The target is a ubiquinone-binding protein from Pseudomonadota.

Target sequence: MREVKRSALVAQTPGRMYALVNDVESYPSFVPWCHYARVESRSAEEIVATLGVRRGPLQAEFTTRNELEPPRRVRMHLLRGPFRTLEGEWLITPIGDVGTRVELTMRFEFASSLAAMMFEPLFEQTVASLVDAFVTRARELHV

Starting nanobody, numbered sequentially: QVQLQESGGGLVQPGGSLRLSCAASGTISRTSLLGWYRQAPGKERELVASILLRYLISYAESVEGRFTISRDNVKNTLYLQMNSLKPEDTAMYYCRDDDTKSWGQGTQVTVSS

Predicted complex (target, then binder):
């Protein structure tokens, strides 16, 4: 079982960051490791999304049900992928008058012990970089 | 016990293609990491490609873009499509089921003019 917890402060409104997190189809345009993204369904309560990952020797695809708790939380539950477990959470918190804290927590375990030994460290780094990609994107949207 | 049986090897010219198959006589776990390995004369056996379910795939750098691993869960069969073959791909090719640590007997691939 691996756990990744990353956060950043951004000069954007909480609403804008919540919208960016949920705009899954745009991820390939600004998340370097995201090869493709598809939204399989969307409602007020959830988004079912599939992400394709390419990072060095690692190629992976997984699908999550993203439970929407507006305006500040998204919970991600595994539907399909090479994991025994995968759970995640975006938490978006106003900070003072002008900032927003964006937090990602992800816990996962690959379904094979050998795959875990081979690829979990690389996937952990991949997930950790996601917050950095959002910080960069948030800056671009101001410009 | 799972018995693994490779097929599809042979002699091919450089630039040619082959498709290797690995059939199991028994049950392979859906969560097992399956792999193709190869061993050239005088060299150690090396991982060529691996797959977990259909969602996690890796390739050795030397074959990326030329080889494609896939799995048919209904037929319980692992495949390796090998395109743009080079003389350095010449080796005995083995499939492996990591869950049972089982190997096949191997199938020879020879790439020469």
């Amino acid at each position: 079982m691996r756990e990744v917890k990353r956060s950043a402060l951004v000069a954007q409104t909480p609403g804008r960051m919540y919208a960016l997190v949920n705009d899954v189809e745009s991820y390939p345009s600004f998340v370097p490791w995201c090869h493709y993204a598809r939204v399989e369904s969307r409602s007020a309560e959830e988004i079912v999304a599939t992400l394709g990952v390419r990072r060095g020797p690692l190629q992976a695809e997984f699908t999550t049900r993203n439970e929407l708790e507006p305006p500040r939380r998204v919970r991600m539950h595994l539907l399909r992928g090479p994991f025994r477990t995968l759970e995640g959470e975006w938490l978006i918190t106003p900070i003072g008058d002008v900032g927003t804290r964006v937090e990602l927590t992800m816990r996962f375990e690959f379904a094979s012990s050998l795959a875990a030994m081979m690829f979990e460290p690389l996937f952990e780094q991949t997930v950790a970089s996601l917050v950095d990609a959002f910080v960069t994107r948030a800056r671009e949207l101001h410009v | 016990q799972v018995q693994l049986q490779e097929s599809g090897g042979g002699l091919v010219q450089p630039g040619g293609s082959l498709r290797l198959s690995c059939a199991a006589s028994g049950t392979i776990s859906r969560t097992s990491l399956l792999g193709w390995y190869r061993q050239a004369p005088g060299k150690e056996r090396e991982l060529v490609a691996s797959i977990l379910l259909r969602y996690l795939i890796s390739y050795a750098e030397s074959v990326e873009g030329r080889f494609t691993i896939s799995r048919d869960n209904v037929k319980n069969t692992l495949y390796l499509q090998m395109n743009s073959l080079k003389p350095e791909d010449t080796a005995m090719y083995y499939c492996r089921d990591d869950d049972t640590k089982s190997w096949g007997q191997g199938t020879q691939v020879t790439v020469s003019s």

All structures and outcomes here are computed predictions, unconfirmed by experiment.

## Step 1: Leu33Tyr and Arg54Leu

These swaps may render the binder less potent than the baseline, the best design so far. The binder's Leu33, in CDR1, lies against the target's helical Leu114 and Ala115, while its Arg54, in CDR2, has no lasting partner. The variant cannot be placed reliably. Tyrosine may crowd the helix, but neither swap is isolated.

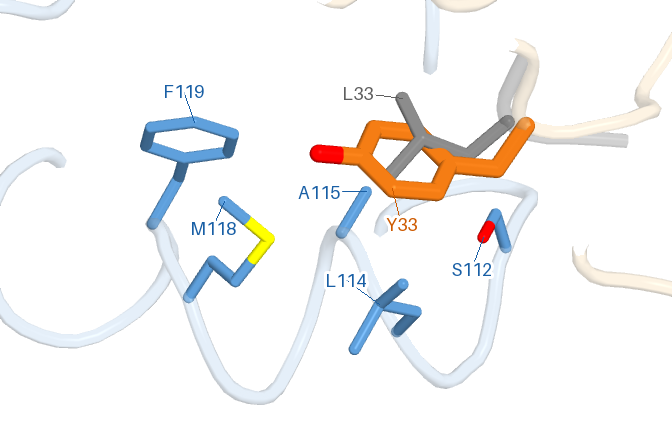
Leu33Tyr, overlaid on the baseline pose near target Leu114 and Ala115, with the old side chain gray, the new orange and the target blue. Dashes in these pictures mark polar contacts in a single prediction; the text counts only contacts that most of the models share.

## Step 2: Leu53Ile and Tyr55Gly

What this CDR2 pair does to predicted binding is weaken it. Leu53 only grazes the target's Gly81 and Pro82. Tyr55 rests against both and against target Glu61, with which it shares a backbone hydrogen bond. No dependable pose emerges, possibly because glycine removes the ring and loosens the backbone.

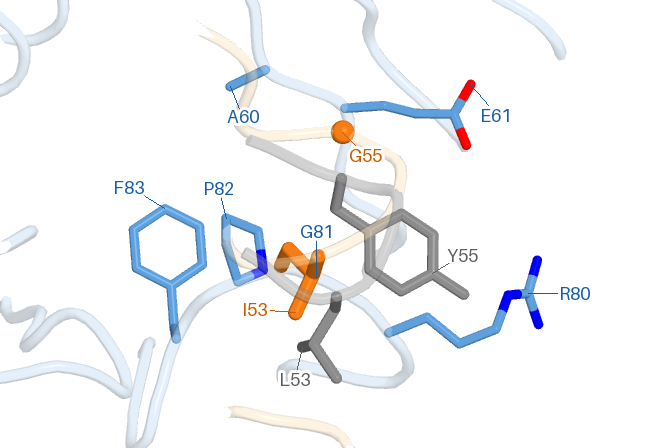
Tyr55Gly and Leu53Ile, overlaid on the baseline pose near target Glu61, Gly81 and Pro82.

## Step 3: Ile57Gln and Asp98Tyr

If tested, these swaps should come out behind the baseline. Ile57 pairs its backbone with the target's strand residue Gln59, and Asp98, in CDR3, meets target Leu114. Glutamine could keep that backbone bond, but the variant's placement is uncertain and the loss unexplained.

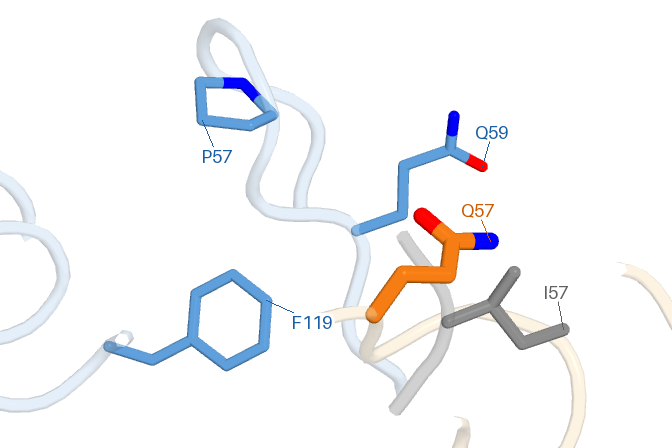
Ile57Gln, with target Pro57, Gln59 and Phe119.

## Step 4: Leu33Glu and Tyr55Leu

Together these may make the binder less potent. Glutamate brings charge to a position facing the target's nonpolar Leu114 and Ala115, while leucine removes the flat ring beside target Gly81 and Pro82. Either could be costly, and no trustworthy pose settles the matter.

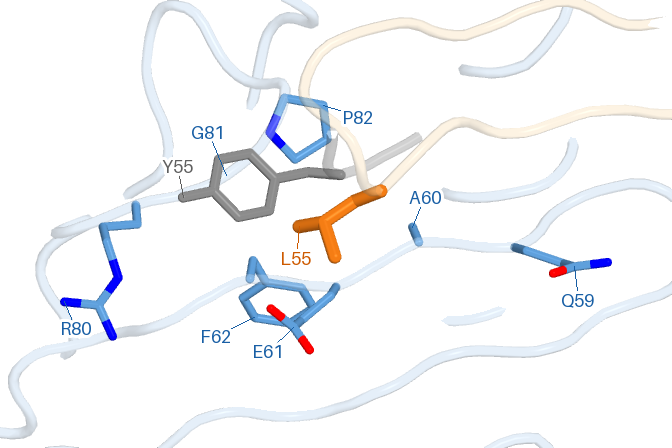
Tyr55Leu, overlaid on the baseline pose near target Glu61, Gly81 and Pro82.

## Step 5: Tyr55Leu and Ile57Arg

The predicted effect is to weaken binding. Both positions hydrogen-bond through their backbones to the target strand bearing Gln59 and Glu61, and the variant finds no clear seat. Tyr55Leu recurs from step 4, which casts suspicion on it without clearing arginine.

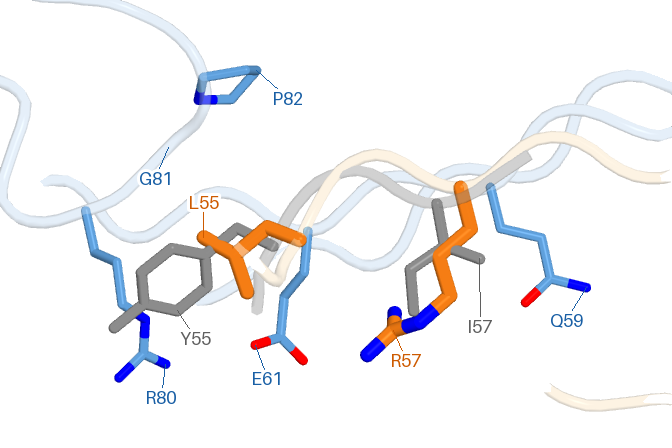
Tyr55Leu and Ile57Arg, with target Gln59, Glu61, Gly81 and Pro82.

## Step 6: Tyr55Phe and Arg96Leu

In a test, this pair should trail the baseline. Phenylalanine keeps the ring but drops the hydroxyl, and leucine removes a CDR3 charge that only brushes target Leu114. The pose is unresolved. Either the hydroxyl or the arginine may matter, though the contacts do not show why.

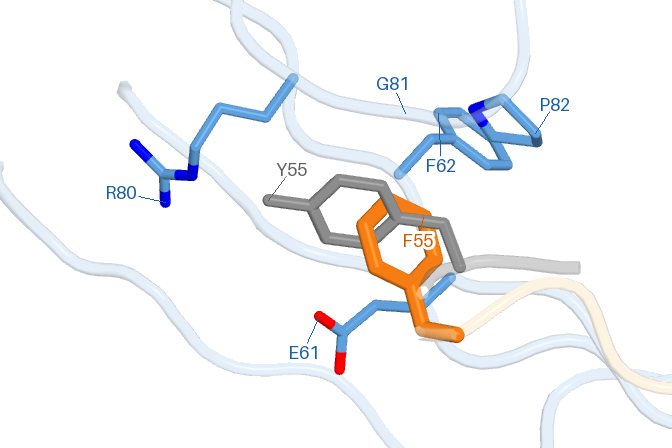
Tyr55Phe, overlaid on the baseline pose near target Glu61, Gly81 and Pro82.

## Step 7: Thr31Ser and Tyr55Leu

These swaps may lower the binder's potency. Serine trims a methyl group from CDR1's Thr31, which touches target Ala111. Again no reliable complex results. Tyr55Leu has now fared poorly with three different partners, suggesting that leucine cannot stand in for tyrosine.

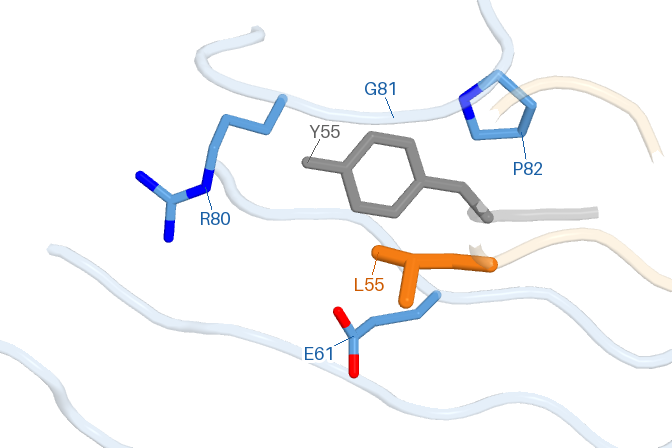
Tyr55Leu, overlaid on the baseline pose near target Glu61, Gly81 and Pro82.

## Step 8: Ile57Arg and Tyr59Phe

What these swaps do to modelled binding is strengthen it. Arg57 keeps the backbone bond to target Gln59. Phe59 settles against that glutamine, which tyrosine only skimmed, and the binder's Tyr55 gains contact with target Arg80. A closer fit along the strand may explain the gain, though the credit cannot be divided. Both swaps enter the baseline.

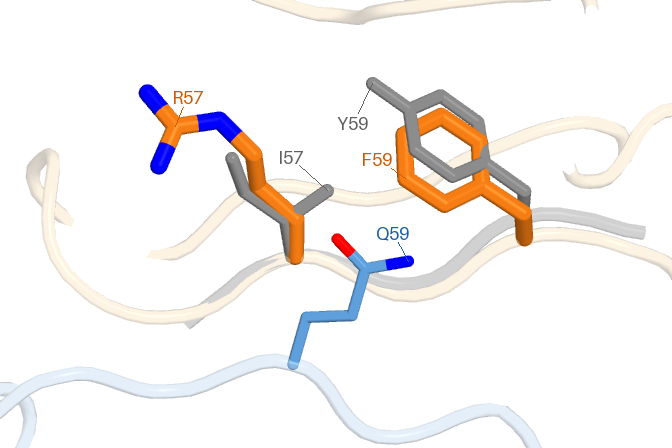
Ile57Arg and Tyr59Phe, with target Gln59.

## Step 9: Ser58Met and Asp99Asn

If tested, this pair should come out about level with the baseline. In CDR2, Ser58 hydrogen-bonds to the backbone of target Pro57 and touches target Phe119. Methionine gives up the bond but lies against both, perhaps an even trade. In CDR3, Asn99 grazes target Ser112 as aspartate did. Neither swap is kept.

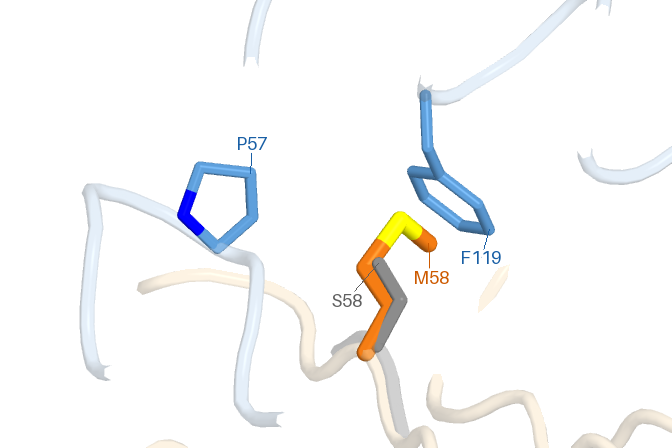
Ser58Met, with target Pro57 and Phe119.

## Step 10: Arg54Gln and Ser58Met

These swaps may render the binder more potent. Gln54, like the arginine, has no stable partner. Met58 exchanges serine's hydrogen bond and Phe119 contact for the target's Pro57, Leu58 and Met118, a nonpolar patch suited to its flexible chain.

The binder's Leu52 shifts from target Pro82 and Ser112 to Leu114 and Ala115, and its Leu53 takes up the Ala111 contact that Thr31 loses. Since Ser58Met brought no gain in step 9, its companion swap appears to matter. Both swaps are kept.

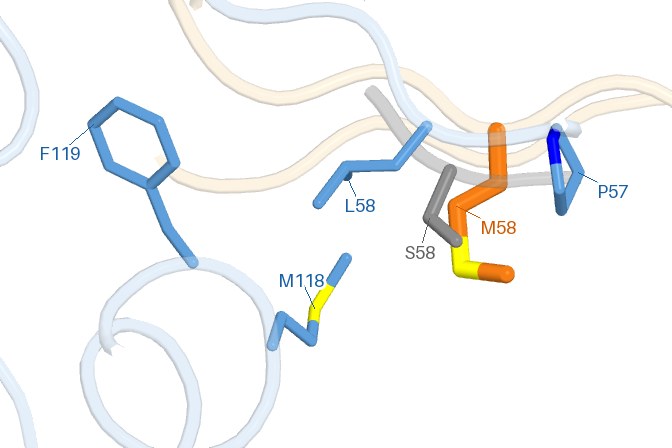
Ser58Met, with target Pro57, Leu58, Met118 and Phe119.

## Step 11: Leu56Val and Arg57Gln

The predicted effect is to weaken binding sharply. CDR2's Leu56 nestles among the target's Ala60, Pro82, Ala115 and Phe119. Valine loses both alanines while picking up Met118, and the binder's Leu53 leaves target Ala111. Gln57 preserves the backbone bond, so the shorter valine is the likelier cause. The baseline stands.

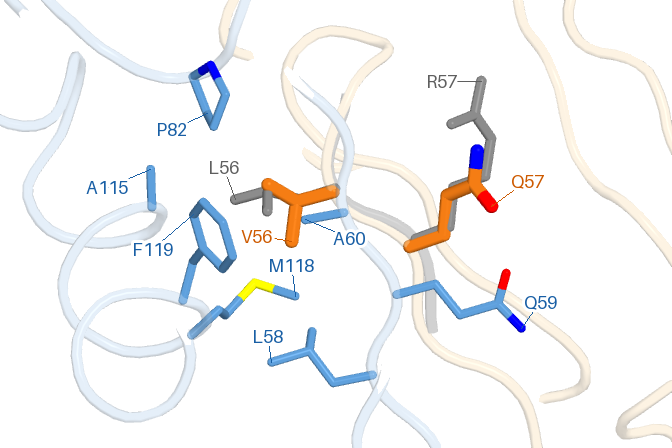
Leu56Val and Arg57Gln, with target Gln59, Ala60, Pro82, Ala115 and Phe119.

## Step 12: Thr31Glu and Phe59Ile

In a test, these swaps should finish ahead of the baseline. Glu31 brushes target Ala111, where threonine no longer had a steady contact. Ile59 retains phenylalanine's backbone bond to target Pro57 but loses touch with target Gln59, and the binder's Leu53 leaves Ala111. These contacts do not explain the gain. Both swaps carry forward.

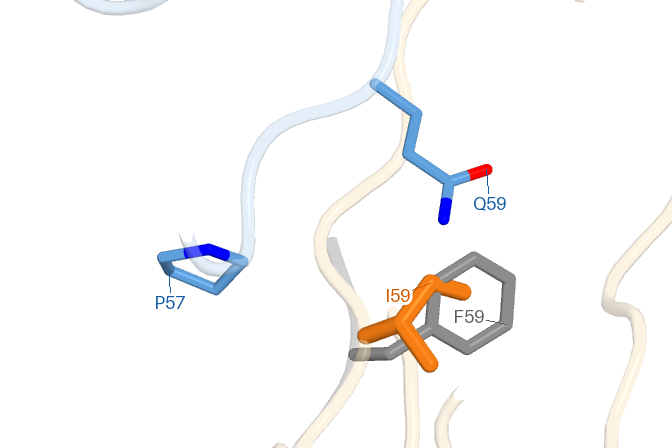
Phe59Ile, with target Pro57 and Gln59.

## Step 13: Tyr55His and Leu56Val

This pair may leave the binder far less potent. His55 keeps tyrosine's backbone bond to target Glu61 and its contacts with Arg80, Gly81 and Pro82. Val56 again misses target Ala60 and Ala115, and the binder's Leu52 loses a contact with target Met118. The pattern points toward valine, although histidine may contribute.

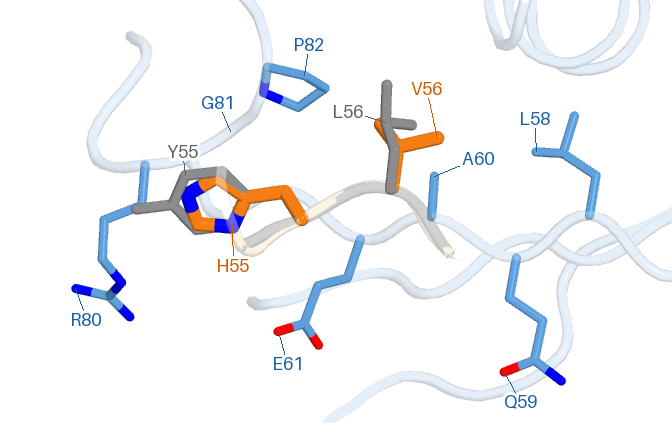
Tyr55His and Leu56Val, with target Ala60, Glu61, Arg80, Gly81 and Pro82.

## Step 14: Tyr55Asp and Leu56Val

What these swaps do to predicted binding is weaken it greatly. Asp55 holds the backbone bond but loses target Arg80, despite their opposite charges. Val56 now reaches only target Pro82 and Met118. All three valine variants suffer large losses, suggesting that this hollow needs leucine's reach.

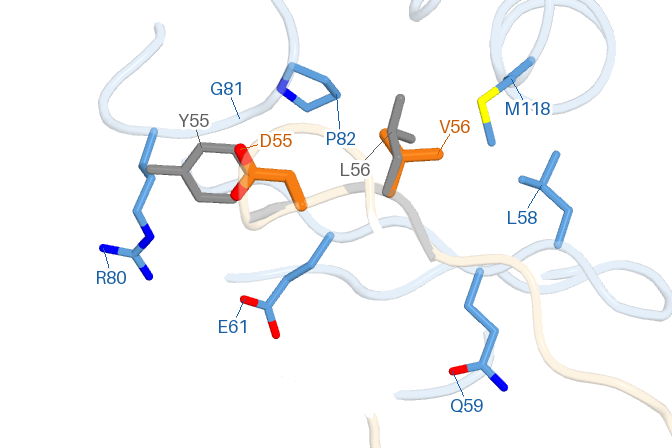
Tyr55Asp and Leu56Val, with target Glu61, Arg80, Pro82 and Met118.

## Step 15: Leu56Pro and Ile59Leu

If tested, this pair should fall far behind the baseline. No convincing pose remains. Proline probably underfills leucine's hollow and may distort the backbone that pairs with the target strand. The effect of Leu59, at the position bonded to target Pro57, cannot be separated. Neither swap is kept.

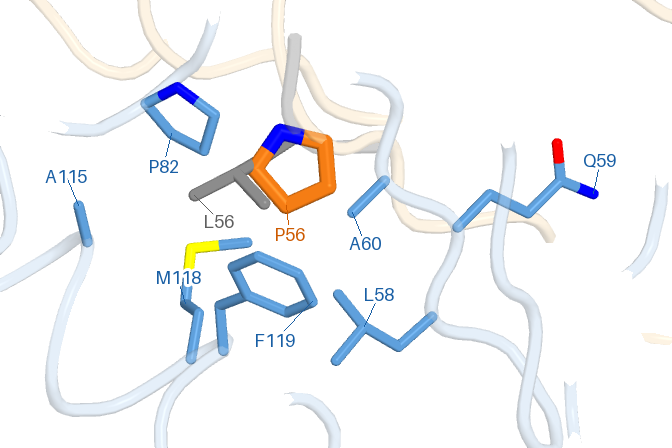
Leu56Pro, overlaid on the baseline pose near target Ala60, Pro82, Ala115 and Phe119.

## What the target asks of a binder

The best design comes from step 12 and differs from the start by Thr31Glu, Arg54Gln, Ile57Arg, Ser58Met and Tyr59Ile. It is predicted to bind far better, with moderate confidence in its interface.

Final sequence: QVQLQESGGGLVQPGGSLRLSCAASGTISRESLLGWYRQAPGKERELVASILLQYLRMIAESVEGRFTISRDNVKNTLYLQMNSLKPEDTAMYYCRDDDTKSWGQGTQVTVSS

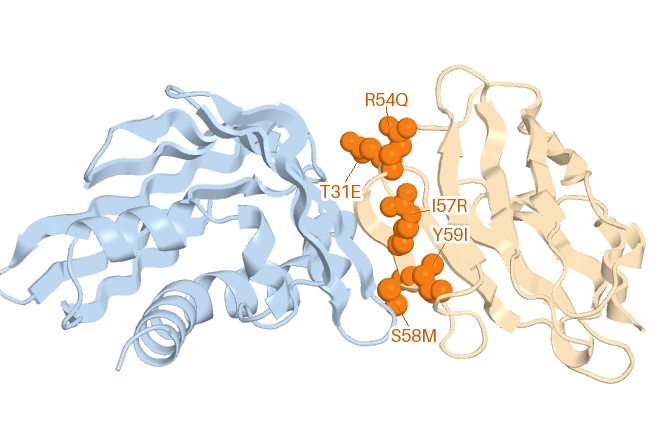
The final complex, with the target pale blue, the binder pale orange and the changed side chains as orange spheres.

The predictions favor a CDR2 whose backbone at positions 55, 57 and 59 pairs with the target's Glu61, Gln59 and Pro57. Side chains can vary at 57 and 59, with arginine and isoleucine in the best design. Position 55 prefers tyrosine against target Arg80, Gly81 and Pro82, and position 56 prefers leucine among target Ala60, Pro82, Ala115 and Phe119.

Nonpolar side chains cover the target helix, with the binder's Leu33 and Leu52 at Leu114, and its Leu52 and Met58 at Met118. The framework's Glu64, never varied, adds a salt bridge to target Arg54 and a hydrogen bond to target Gln59.

The predictions disfavor shortening or stiffening Leu56, replacing Tyr55 and, more tentatively, adding bulk or charge at position 33. Because every swap came paired, each preference remains an inference.